# Shaping a nanobody against an Isoptericola glutathione S-transferase

The target is glutathione S-transferase from Isoptericola, possibly a single domain of it: MPTIWHLTDPDTWTQAQVRGVFSESTRGASIEQVGFLHGSYADQLALVTSFVYGDVTGPMVALGIDPVLLLARGLEVREEPGDPDDRTHFPHVHGGDLPLDVITKVIPVTVTDGVLGGWALSRGPGD

The starting binder is a nanobody, numbered sequentially along its chain: EVQLVESGGGVVQPGGSLRLSCVASRITLNLYLMAWYRQTPGNQRDWLATINTADVTKYADSVKGRFTVSRDNAKNTVYLQMNSLRPEDTALYYCRDFTYQYWGQGTLVTVSS

In silico complex, binder last:
Amino acid sequence: MPTIWHLTDPDTWTQAQVRGVFSESTRGASIEQVGFLHGSYADQLALVTSFVYGDVTGPMVALGIDPVLLLARGLEVREEPGDPDDRTHFPHVHGGDLPLDVITKVIPVTVTDGVLGGWALSRGPGD
Amino acid sequence: EVQLVESGGGVVQPGGSLRLSCVASRITLNLYLMAWYRQTPGNQRDWLATINTADVTKYADSVKGRFTVSRDNAKNTVYLQMNSLRPEDTALYYCRDFTYQYWGQGTLVTVSS
Repeated sequence: MPTIWHLTDPDTWTQAQVRGVFSESTRGASIEQVGFLHGSYADQLALVTSFVYGDVTGPMVALGIDPVLLLARGLEVREEPGDPDDRTHFPHVHGGDLPLDVITKVIPVTVTDGVLGGWALSRGPGD
Repeated sequence: EVQLVESGGGVVQPGGSLRLSCVASRITLNLYLMAWYRQTPGNQRDWLATINTADVTKYADSVKGRFTVSRDNAKNTVYLQMNSLRPEDTALYYCRDFTYQYWGQGTLVTVSS
């Protein structure tokens, strides 16, 4: 399975490091509230940025989540529809908050009016 | 279990207008990506319109120029303004939230003379 990416703001990531778990499902909503973490594959992250961060300009963080480590920690990845025509499946992480050691990549990015910058579609092996 | 609540459906003559509303009942969270769909008996739900956090909208070709989606973030409400209605617009209309993956229960629009 490819790396699962999650876009978040720097303050949220900083707070997760203090707490020892990552609890955000998506902007403004927790995993507890939603029931899963919204994830993206590398080629989906720009689209999700436009959906959720269309009004945002500023620095952001793309968190890379290792699906092998997720399974080892008892979490489950489900491929579920998440776009308007239900043809694109997104990796949703079920089972609770993420222990930080499943987050193996931290990539600073920029968002400008919902457009993701500093992101490459071909993140290579391990993305 | 109250999630999304659509309203504003009814019976209207061809060429008429209706405004549908979708409000997140018992949810005070921001809704970032929202969409409208419609369904006729025996068919899948058809996507009609989408609105994002910056009020950028997209429309299916079948409704472009006749339907307008808008939002009022203070009221946690999304609207669908339907103009120049035709008999083929008769359907159950749903809104959808992509954060929580909720669907509303639907509101019926009937276009007949």

Every structure and outcome here is a computational prediction, not a measurement.

## Step 1

The binder takes three mutations: Leu31 to Ile in CDR1, Thr53 to Ser in CDR2 and Phe98 to Trp in CDR3. Leu31 has no lasting contact, Thr53 touches target Val52 and hydrogen-bonds to Gly54 and Asp55, and Phe98 lies against target Gly82, Asp83 and Pro84. What does a larger ring do here?

The modelled interface improves, and this design becomes the parent, the best so far and the base for further mutations. Trp98 reaches target Thr26, His38, Val48, Phe51 and Val52, and hydrogen-bonds to the Gly82 backbone. Ile31 stays free, Ser53 keeps only the Gly54 bond, and binder Arg96 loses its salt bridge to target Asp86. Covering that largely nonpolar patch probably outweighs the losses, though the mutations are not tested separately.

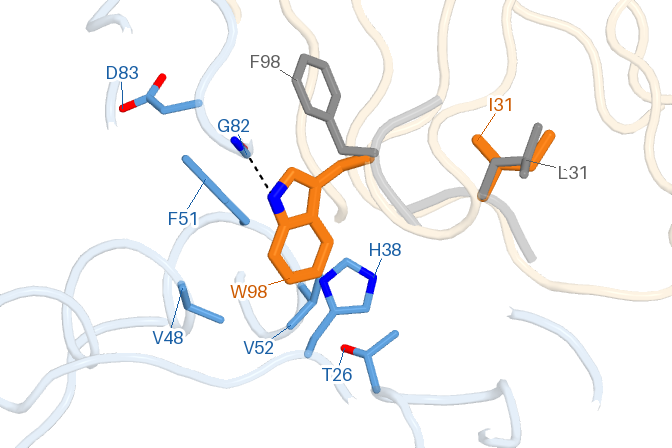
Phe98 to Trp and Leu31 to Ile near target His38, Phe51 and Gly82, with old side chains gray, new ones orange and target residues blue. Dashes in these pictures mark polar contacts in a single prediction; some don't hold up in repeat predictions, and the text doesn't count them.

## Step 2

Binder Ser53 goes to Met and Tyr100, in CDR3, to Ile. The serine bonds to the backbone of target Gly54, and the tyrosine rests on target Gln33 and Val34. Can greasy side chains stand in?

The modelled interface deteriorates sharply, and the parent stays. No reliable placement of the binder emerges, so there are no contacts to read. Losing a small hydroxyl side chain, an aromatic ring or both may be responsible.

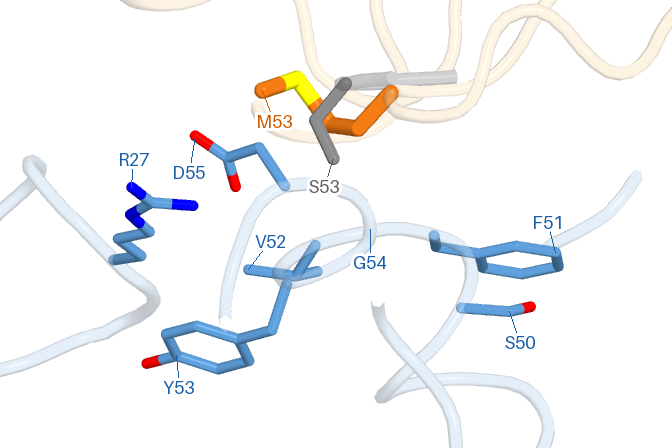
Ser53 to Met beside target Val52, Gly54 and Asp55.

## Step 3

In the binder, Leu29 goes to Ile, Ala54 to Gly and Asp55 to Gly. Only Ala54 has a steady contact, with the target's own Gly54. Does trimming CDR2 matter?

The modelled interface is essentially unchanged, so the parent is kept. The new Gly54 just grazes target Gly54 and Asp55, and the other two positions remain free. Binder Ser53 gains a bond to the target's Asp55 backbone while binder Lys58 loses a salt bridge to target Asp85, and such shifts may cancel.

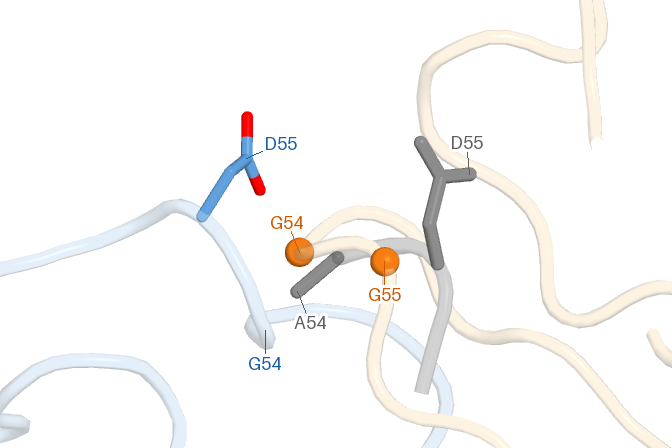
Ala54 to Gly and Asp55 to Gly in the binder, opposite target Gly54 and Asp55.

## Step 4

Binder Leu33 goes to Tyr, Asn52 to Tyr and Tyr100 to His. Leu33 and Asn52 both lean on target Phe51, Asn52 also bonds to the target's Ser50 backbone, and Tyr100 covers target Gln33 and Val34. Does Phe51 welcome aromatic neighbors?

A large deterioration of the modelled interface leaves the parent in place. Both new tyrosines touch Phe51 and find hydrogen bonds, Tyr33 to target Gly82 and Tyr52 to Asp83. But the Ser50 bond is gone, and His100 reaches only Val34. New bonds apparently need not repay lost ones.

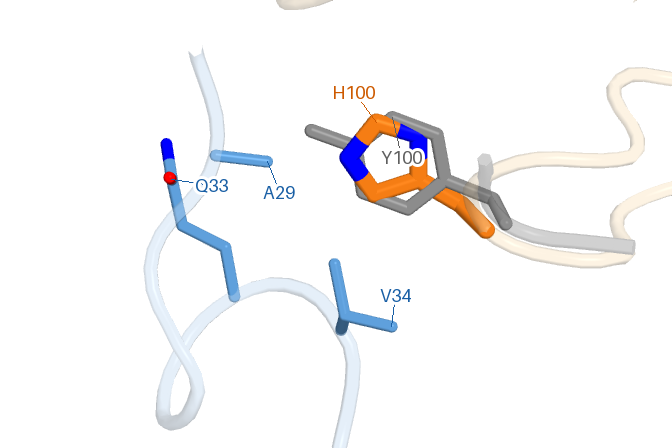
Tyr100 to His beside target Ala29, Gln33 and Val34.

## Step 5

Binder Tyr100 goes to Asn and Gln101 to Pro. Tyr100 sits on target Gln33 and Val34, while Gln101 only brushes a region that includes target Phe36 and Pro81. How does CDR3 respond?

The modelled interface deteriorates greatly, and the mutations are dropped. The prediction settles on no trustworthy arrangement. Asparagine lacks the ring's broad face and proline restricts the backbone, so either could be the cause.

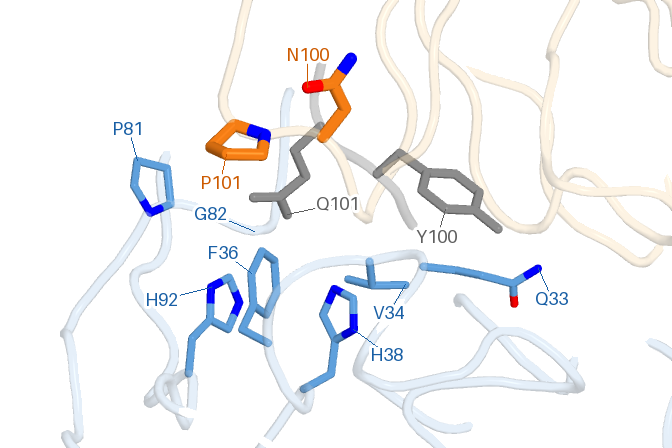
Tyr100 to Asn and Gln101 to Pro near target Gln33, Val34, Phe36 and Pro81.

## Step 6

The binder's Asn30 goes to Ser, Ala54 to Gly and Tyr102 to Glu. Of these, only Ala54 touches the target, at its Gly54. Can such peripheral changes register?

They do: the modelled interface improves, and this is the new parent. The glycine only skims the target, and Ser30 and Glu102 stay clear. Nearby, binder Ile31 meets target Arg27, binder Tyr32 bonds to the target's Gly28 backbone, and binder Ser53 bonds to target Asp55. The effect seems indirect, and since the same glycine came with no gain in step 3, it cannot take the credit alone.

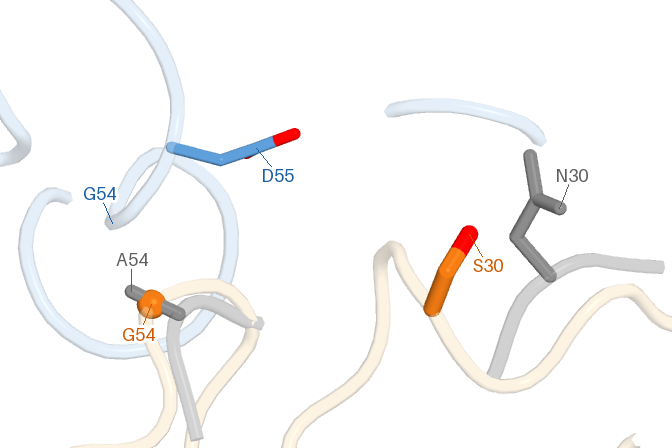
Ala54 to Gly and Asn30 to Ser, with target Gly54 and Asp55.

## Step 7

Binder Ile31 goes to Leu, Leu33 to Asn and Tyr100 to Ser. They currently touch target Arg27, target Phe51 and Pro84, and target Ala29, Gln33 and Val34, respectively. Will polar residues serve at 33 and 100?

The modelled interface deteriorates severely, with no dependable binding position, and the parent stands. Leu31 was already present in the starting design, so suspicion falls mainly on the nonpolar surface removed at 33 and 100.

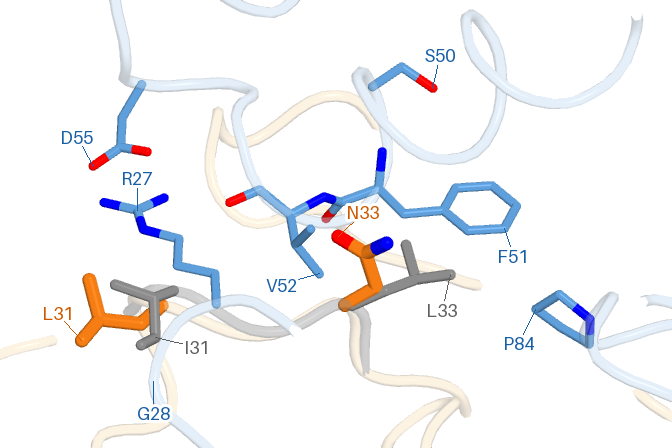
Ile31 to Leu and Leu33 to Asn near target Arg27, Phe51 and Pro84, with the variant overlaid on the parent's pose.

## Step 8

Binder Gly54 goes to Ala, Trp98 to Phe and Thr99 to Val. The glycine hardly meets the target, Trp98 spans the patch around target His38 and Phe51, and Thr99 touches target Thr26 and bonds through its backbone to His38. Are these similar residues interchangeable?

The modelled interface deteriorates markedly, so the parent remains. Val99 preserves the threonine's contacts and Ala54 touches target Gly54, but Phe98 falls back to target Gly82, Asp83 and Pro84. Leaving the tryptophan's patch is the likeliest cost.

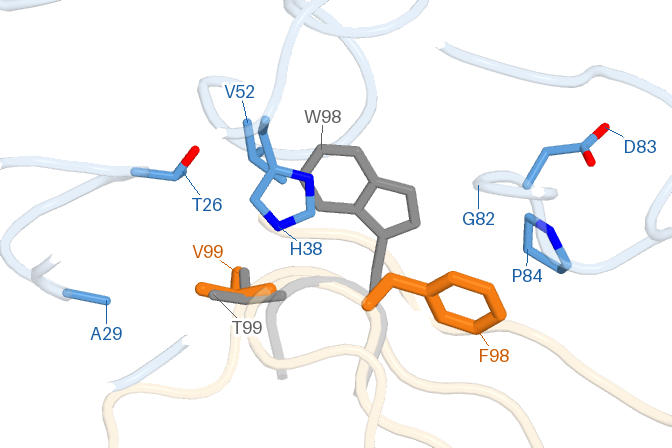
Trp98 to Phe and Thr99 to Val among target Thr26, His38, Gly82 and Pro84.

## Step 9

Binder Asn52 goes to Val and Ser53 to His. Between them, the old residues hydrogen-bond to target Ser50, Gly54 and Asp55, and Asn52 also touches Phe51. What follows from replacing both?

A steep deterioration of the modelled interface follows, and neither is kept. Val52 scarcely reaches target Phe51, His53 merely rests on the target's Val52, and those hydrogen bonds vanish. This stretch of target seems to favor compact polar partners.

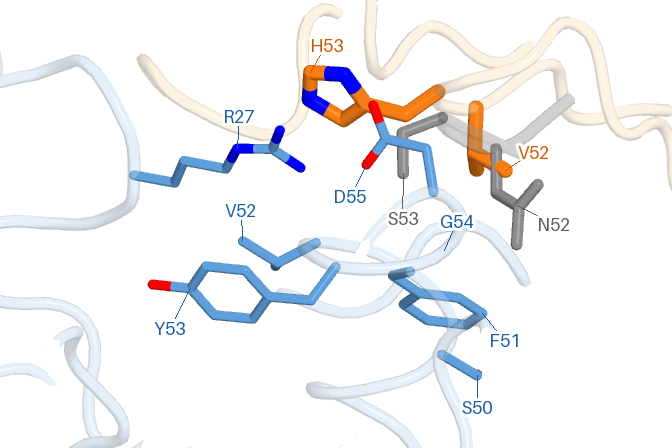
Asn52 to Val and Ser53 to His along target Ser50 through Asp55.

## Step 10

Binder Leu33 goes to Ser, Tyr100 to Phe and Gln101 to Leu. Leu33 lies against target Phe51 and Pro84, Tyr100 covers target Ala29, Gln33 and Val34, and Gln101 brushes target Phe36. Can nonpolar surface move from CDR1 to CDR3?

The modelled interface deteriorates by a wide margin, and the parent holds. Phe100 keeps the tyrosine's contacts and Leu101 settles against Phe36. Ser33, however, trades its packing for a bond to the Phe51 backbone, and binder Trp98 loses target His38 and Val48. Leu33 may help support the neighboring contacts.

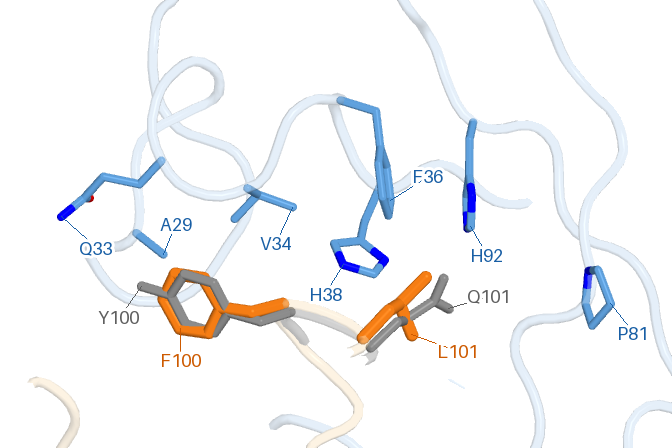
Tyr100 to Phe and Gln101 to Leu near target Ala29, Gln33, Val34 and Phe36.

## Step 11

Binder Leu33 goes to Phe and Thr99 to Asp. Leu33 touches target Phe51 and Pro84, while Thr99 touches target Thr26 and makes a backbone bond to His38. How do a ring and a charge fare?

The modelled interface deteriorates heavily, and both are discarded. Phe33 keeps the leucine's partners. Asp99 bonds to His38 but leaves Thr26 for target Val34, and binder Tyr100 loses target Ala29 and Gln33. The charge may unsettle CDR3, although the extra bulk at 33 could also contribute.

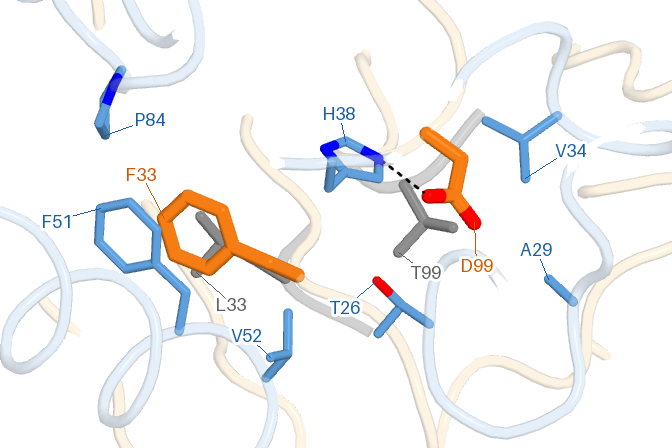
Thr99 to Asp and Leu33 to Phe with target Thr26, Val34, His38 and Phe51.

## Step 12

Binder Tyr32 goes to Arg, Asn52 to Asp and Tyr100 to Phe. Tyr32 bonds to the target's Gly28 backbone, Asn52 engages target Ser50 and Phe51, and Tyr100 covers target Ala29, Gln33 and Val34. Do the contacts survive?

The modelled interface deteriorates, plainly though not drastically, and the parent is retained. Arg32 bonds to the backbone of target Arg27 and Gly28, but Phe100 loses Ala29 and Asp52 loses the Ser50 bond. Aspartate cannot donate a hydrogen bond as asparagine does, which may explain that loss.

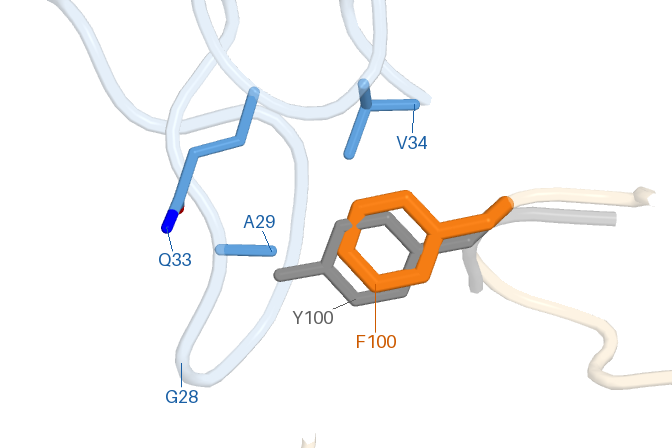
Tyr100 to Phe beside target Ala29, Gln33 and Val34.

## Step 13

Binder Ile31 goes to Ser, Leu33 to Tyr and Trp98 to Phe. Ile31 touches target Arg27, Leu33 meets target Phe51 and Pro84, and Trp98 covers the patch around target His38 and Val48. Can a larger residue at 33 offset a smaller one at 98?

The modelled interface deteriorates substantially, leaving the parent unchanged. Ser31 lets go of Arg27, Tyr33 adds no new partner, and Phe98 again retreats to target Gly82, Asp83 and Pro84. The repeat of step 8 suggests that the patch needs tryptophan's reach.

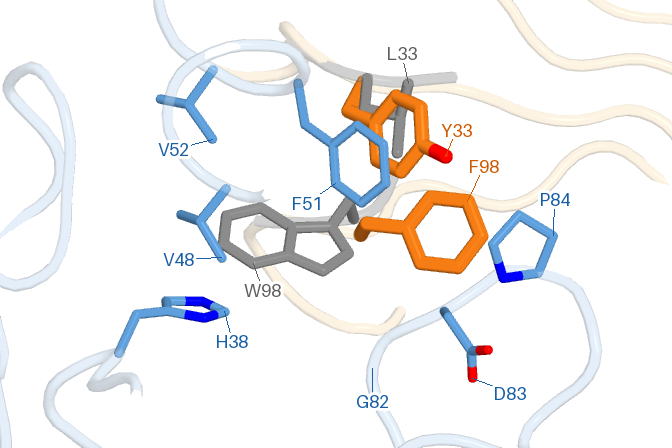
Trp98 to Phe and Leu33 to Tyr near target His38, Val48, Phe51 and Pro84.

## Step 14

Binder Tyr32 goes to Asp, Gly54 to Thr and Tyr100 to Val. Tyr32 bonds to target Gly28, the glycine skims target Gly54 and Asp55, and Tyr100 covers target Ala29, Gln33 and Val34. What happens without the two rings?

The modelled interface deteriorates strongly, and the parent stays. The binder shifts on the target: Thr54 bonds to target Asp55, Asp32 holds nothing, and Val100 keeps only Val34. Binder Asn52 and Ser53 lose their bonds to target Ser50 and Gly54. The shift makes blame hard to assign, but reduced coverage at 100 echoes step 4.

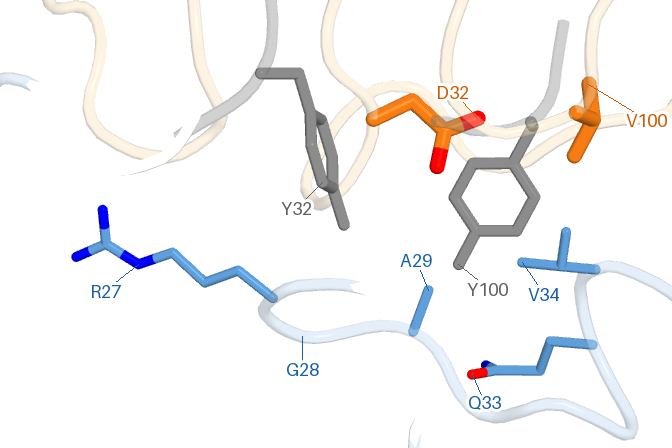
Tyr100 to Val and Tyr32 to Asp near target Gly28, Ala29, Gln33 and Val34.

## Step 15

Binder Leu33 goes to Tyr, Asn52 to Asp and Ser53 to Arg. Leu33 touches target Phe51 and Pro84, Asn52 bonds to target Ser50, and Ser53 bonds to target Gly54 and Asp55. Does a positive charge suit a position facing aspartate?

The modelled interface deteriorates sharply, and nothing is carried forward. Arg53 does form a salt bridge with Asp55, but it also approaches the like-charged target Arg27. Asp52 gives up the Ser50 bond, and Tyr33 keeps the leucine's partners. Repulsion and lost bonds may outweigh the bridge.

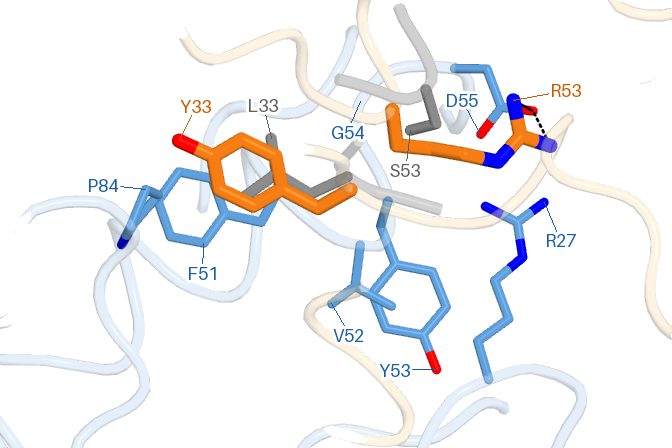
Ser53 to Arg and Leu33 to Tyr with target Arg27, Phe51, Asp55 and Pro84.

## Step 16

Binder Thr28 goes to Asp and Tyr32 to Asp. Thr28 has no stable contact, and Tyr32 bonds to the target's Gly28 backbone. What do two acids do in CDR1?

The modelled interface improves, making this the new parent. Asp28 stays free and Asp32 only grazes target Phe51 and Val52, yet binder Ser53 now touches Val52 and bonds to the target's Tyr53 backbone. Removing the ring may let CDR2 settle closer, though the mutated residues' own contacts do not explain the gain. Asp32 also appeared in step 14, so its companions there probably mattered.

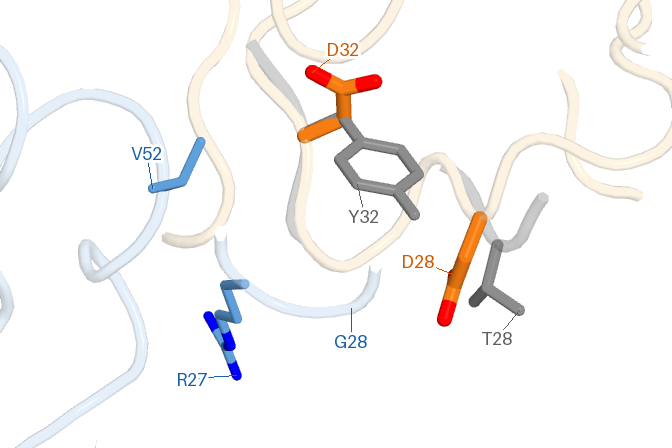
Thr28 to Asp and Tyr32 to Asp near target Arg27, Gly28 and Val52.

## Step 17

Binder Leu33 goes to Ala and Ser53 to Leu. Leu33 touches target Phe51 and Pro84, and Ser53 now hydrogen-bonds along target Phe51 through Asp55. Can the leucine change places?

The modelled interface deteriorates greatly, so the parent remains. Ala33 loses Pro84. Leu53 rests on Phe51 and Val52 but keeps only the backbone bond to Phe51, and binder Trp98 loses its bond to target Gly82. Nonpolar contact seems a poor replacement for the serine's network.

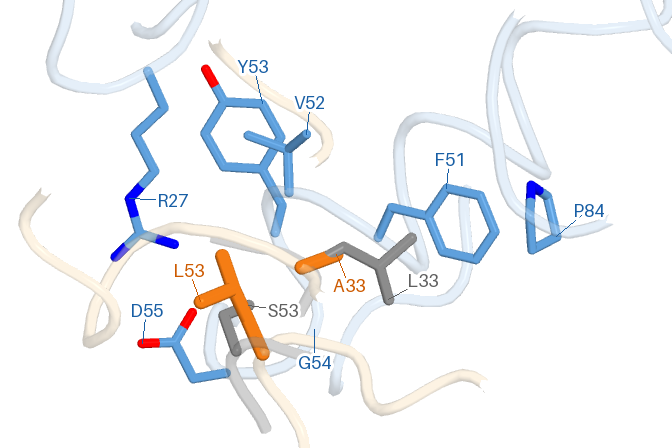
Ser53 to Leu and Leu33 to Ala with target Phe51, Val52, Asp55 and Pro84.

## Step 18

Binder Leu33 goes to Asn, Ser53 to Arg and Tyr100 to Thr. Their present partners are target Phe51 and Pro84, target Phe51 through Asp55, and target Ala29, Gln33 and Val34, respectively. Can these polar residues take over?

The modelled interface deteriorates severely, and the parent is kept. Asn33 bonds to Phe51 but loses Pro84, Thr100 holds only Val34, and Arg53 nears target Arg27, this time without a salt bridge. All three sites plausibly contribute.

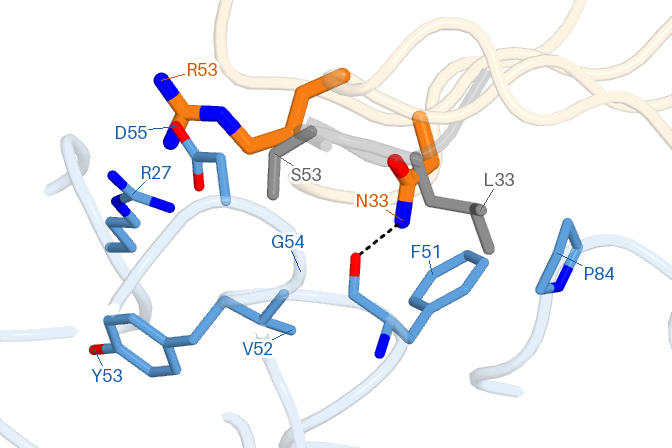
Ser53 to Arg and Leu33 to Asn near target Arg27, Phe51, Asp55 and Pro84.

## Step 19

Binder Asn52 goes to His and Thr99 to Tyr. Asn52 engages target Ser50 and Phe51, and Thr99 engages target Thr26 and His38. Is there room for rings?

The modelled interface deteriorates drastically, and the parent stands. No credible complex is predicted. Crowding at either site is possible, but there are no contacts to confirm it.

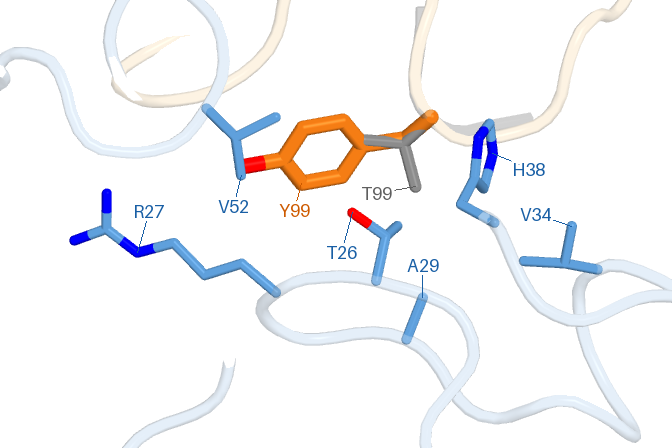
Thr99 to Tyr near target Thr26, Val34 and His38.

## What this target wants

The best design is the one from step 16, whose modelled interface is confidently predicted and greatly improved over the start. It carries the mutations of steps 1, 6 and 16: EVQLVESGGGVVQPGGSLRLSCVASRIDLSIDLMAWYRQTPGNQRDWLATINSGDVTKYADSVKGRFTVSRDNAKNTVYLQMNSLRPEDTALYYCRDWTYQEWGQGTLVTVSS

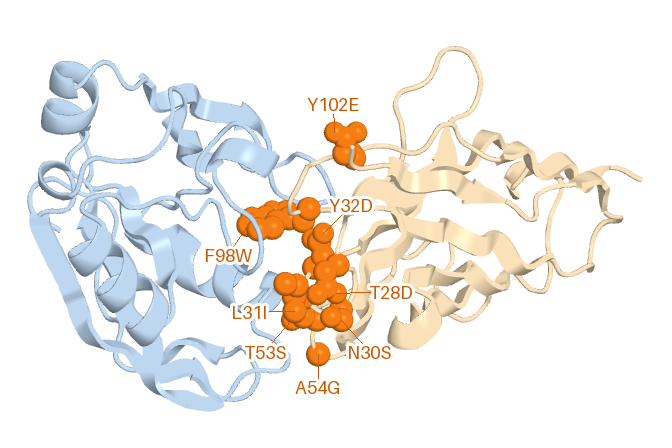
The final complex, with the target pale blue, the binder pale orange and side chains that differ from the start as orange spheres.

Because the mutations came in groups, the preferences at single positions are inferences. In CDR3, the predictions favor tryptophan at binder position 98, covering target Thr26, His38, Val48, Phe51 and Val52 and bonding to Gly82. They favor a compact threonine at 99, against target Thr26 and His38, and tyrosine at 100, spread over target Ala29, Gln33 and Val34.

In CDR2, they favor small hydrogen-bonding residues: Asn52 for the target's Ser50 backbone and Ser53 for the stretch from Phe51 to Asp55. In CDR1, a medium nonpolar Leu33 suits target Phe51 and Pro84, and Ile31 touches target Arg27. The binder's framework residues Tyr37 and Trp47, with Thr50 of CDR2, also gather around Pro84, though they are never varied.

The predictions disfavor shrinking the rings at 98 and 100, making 33 larger, smaller or polar, and putting bulk or charge at 52, 53 or 99, including an arginine that approaches target Arg27. They leave more freedom at the rim, at binder positions 28, 30, 32, 54 and 102, where small or acidic residues accompany gains while making little contact themselves.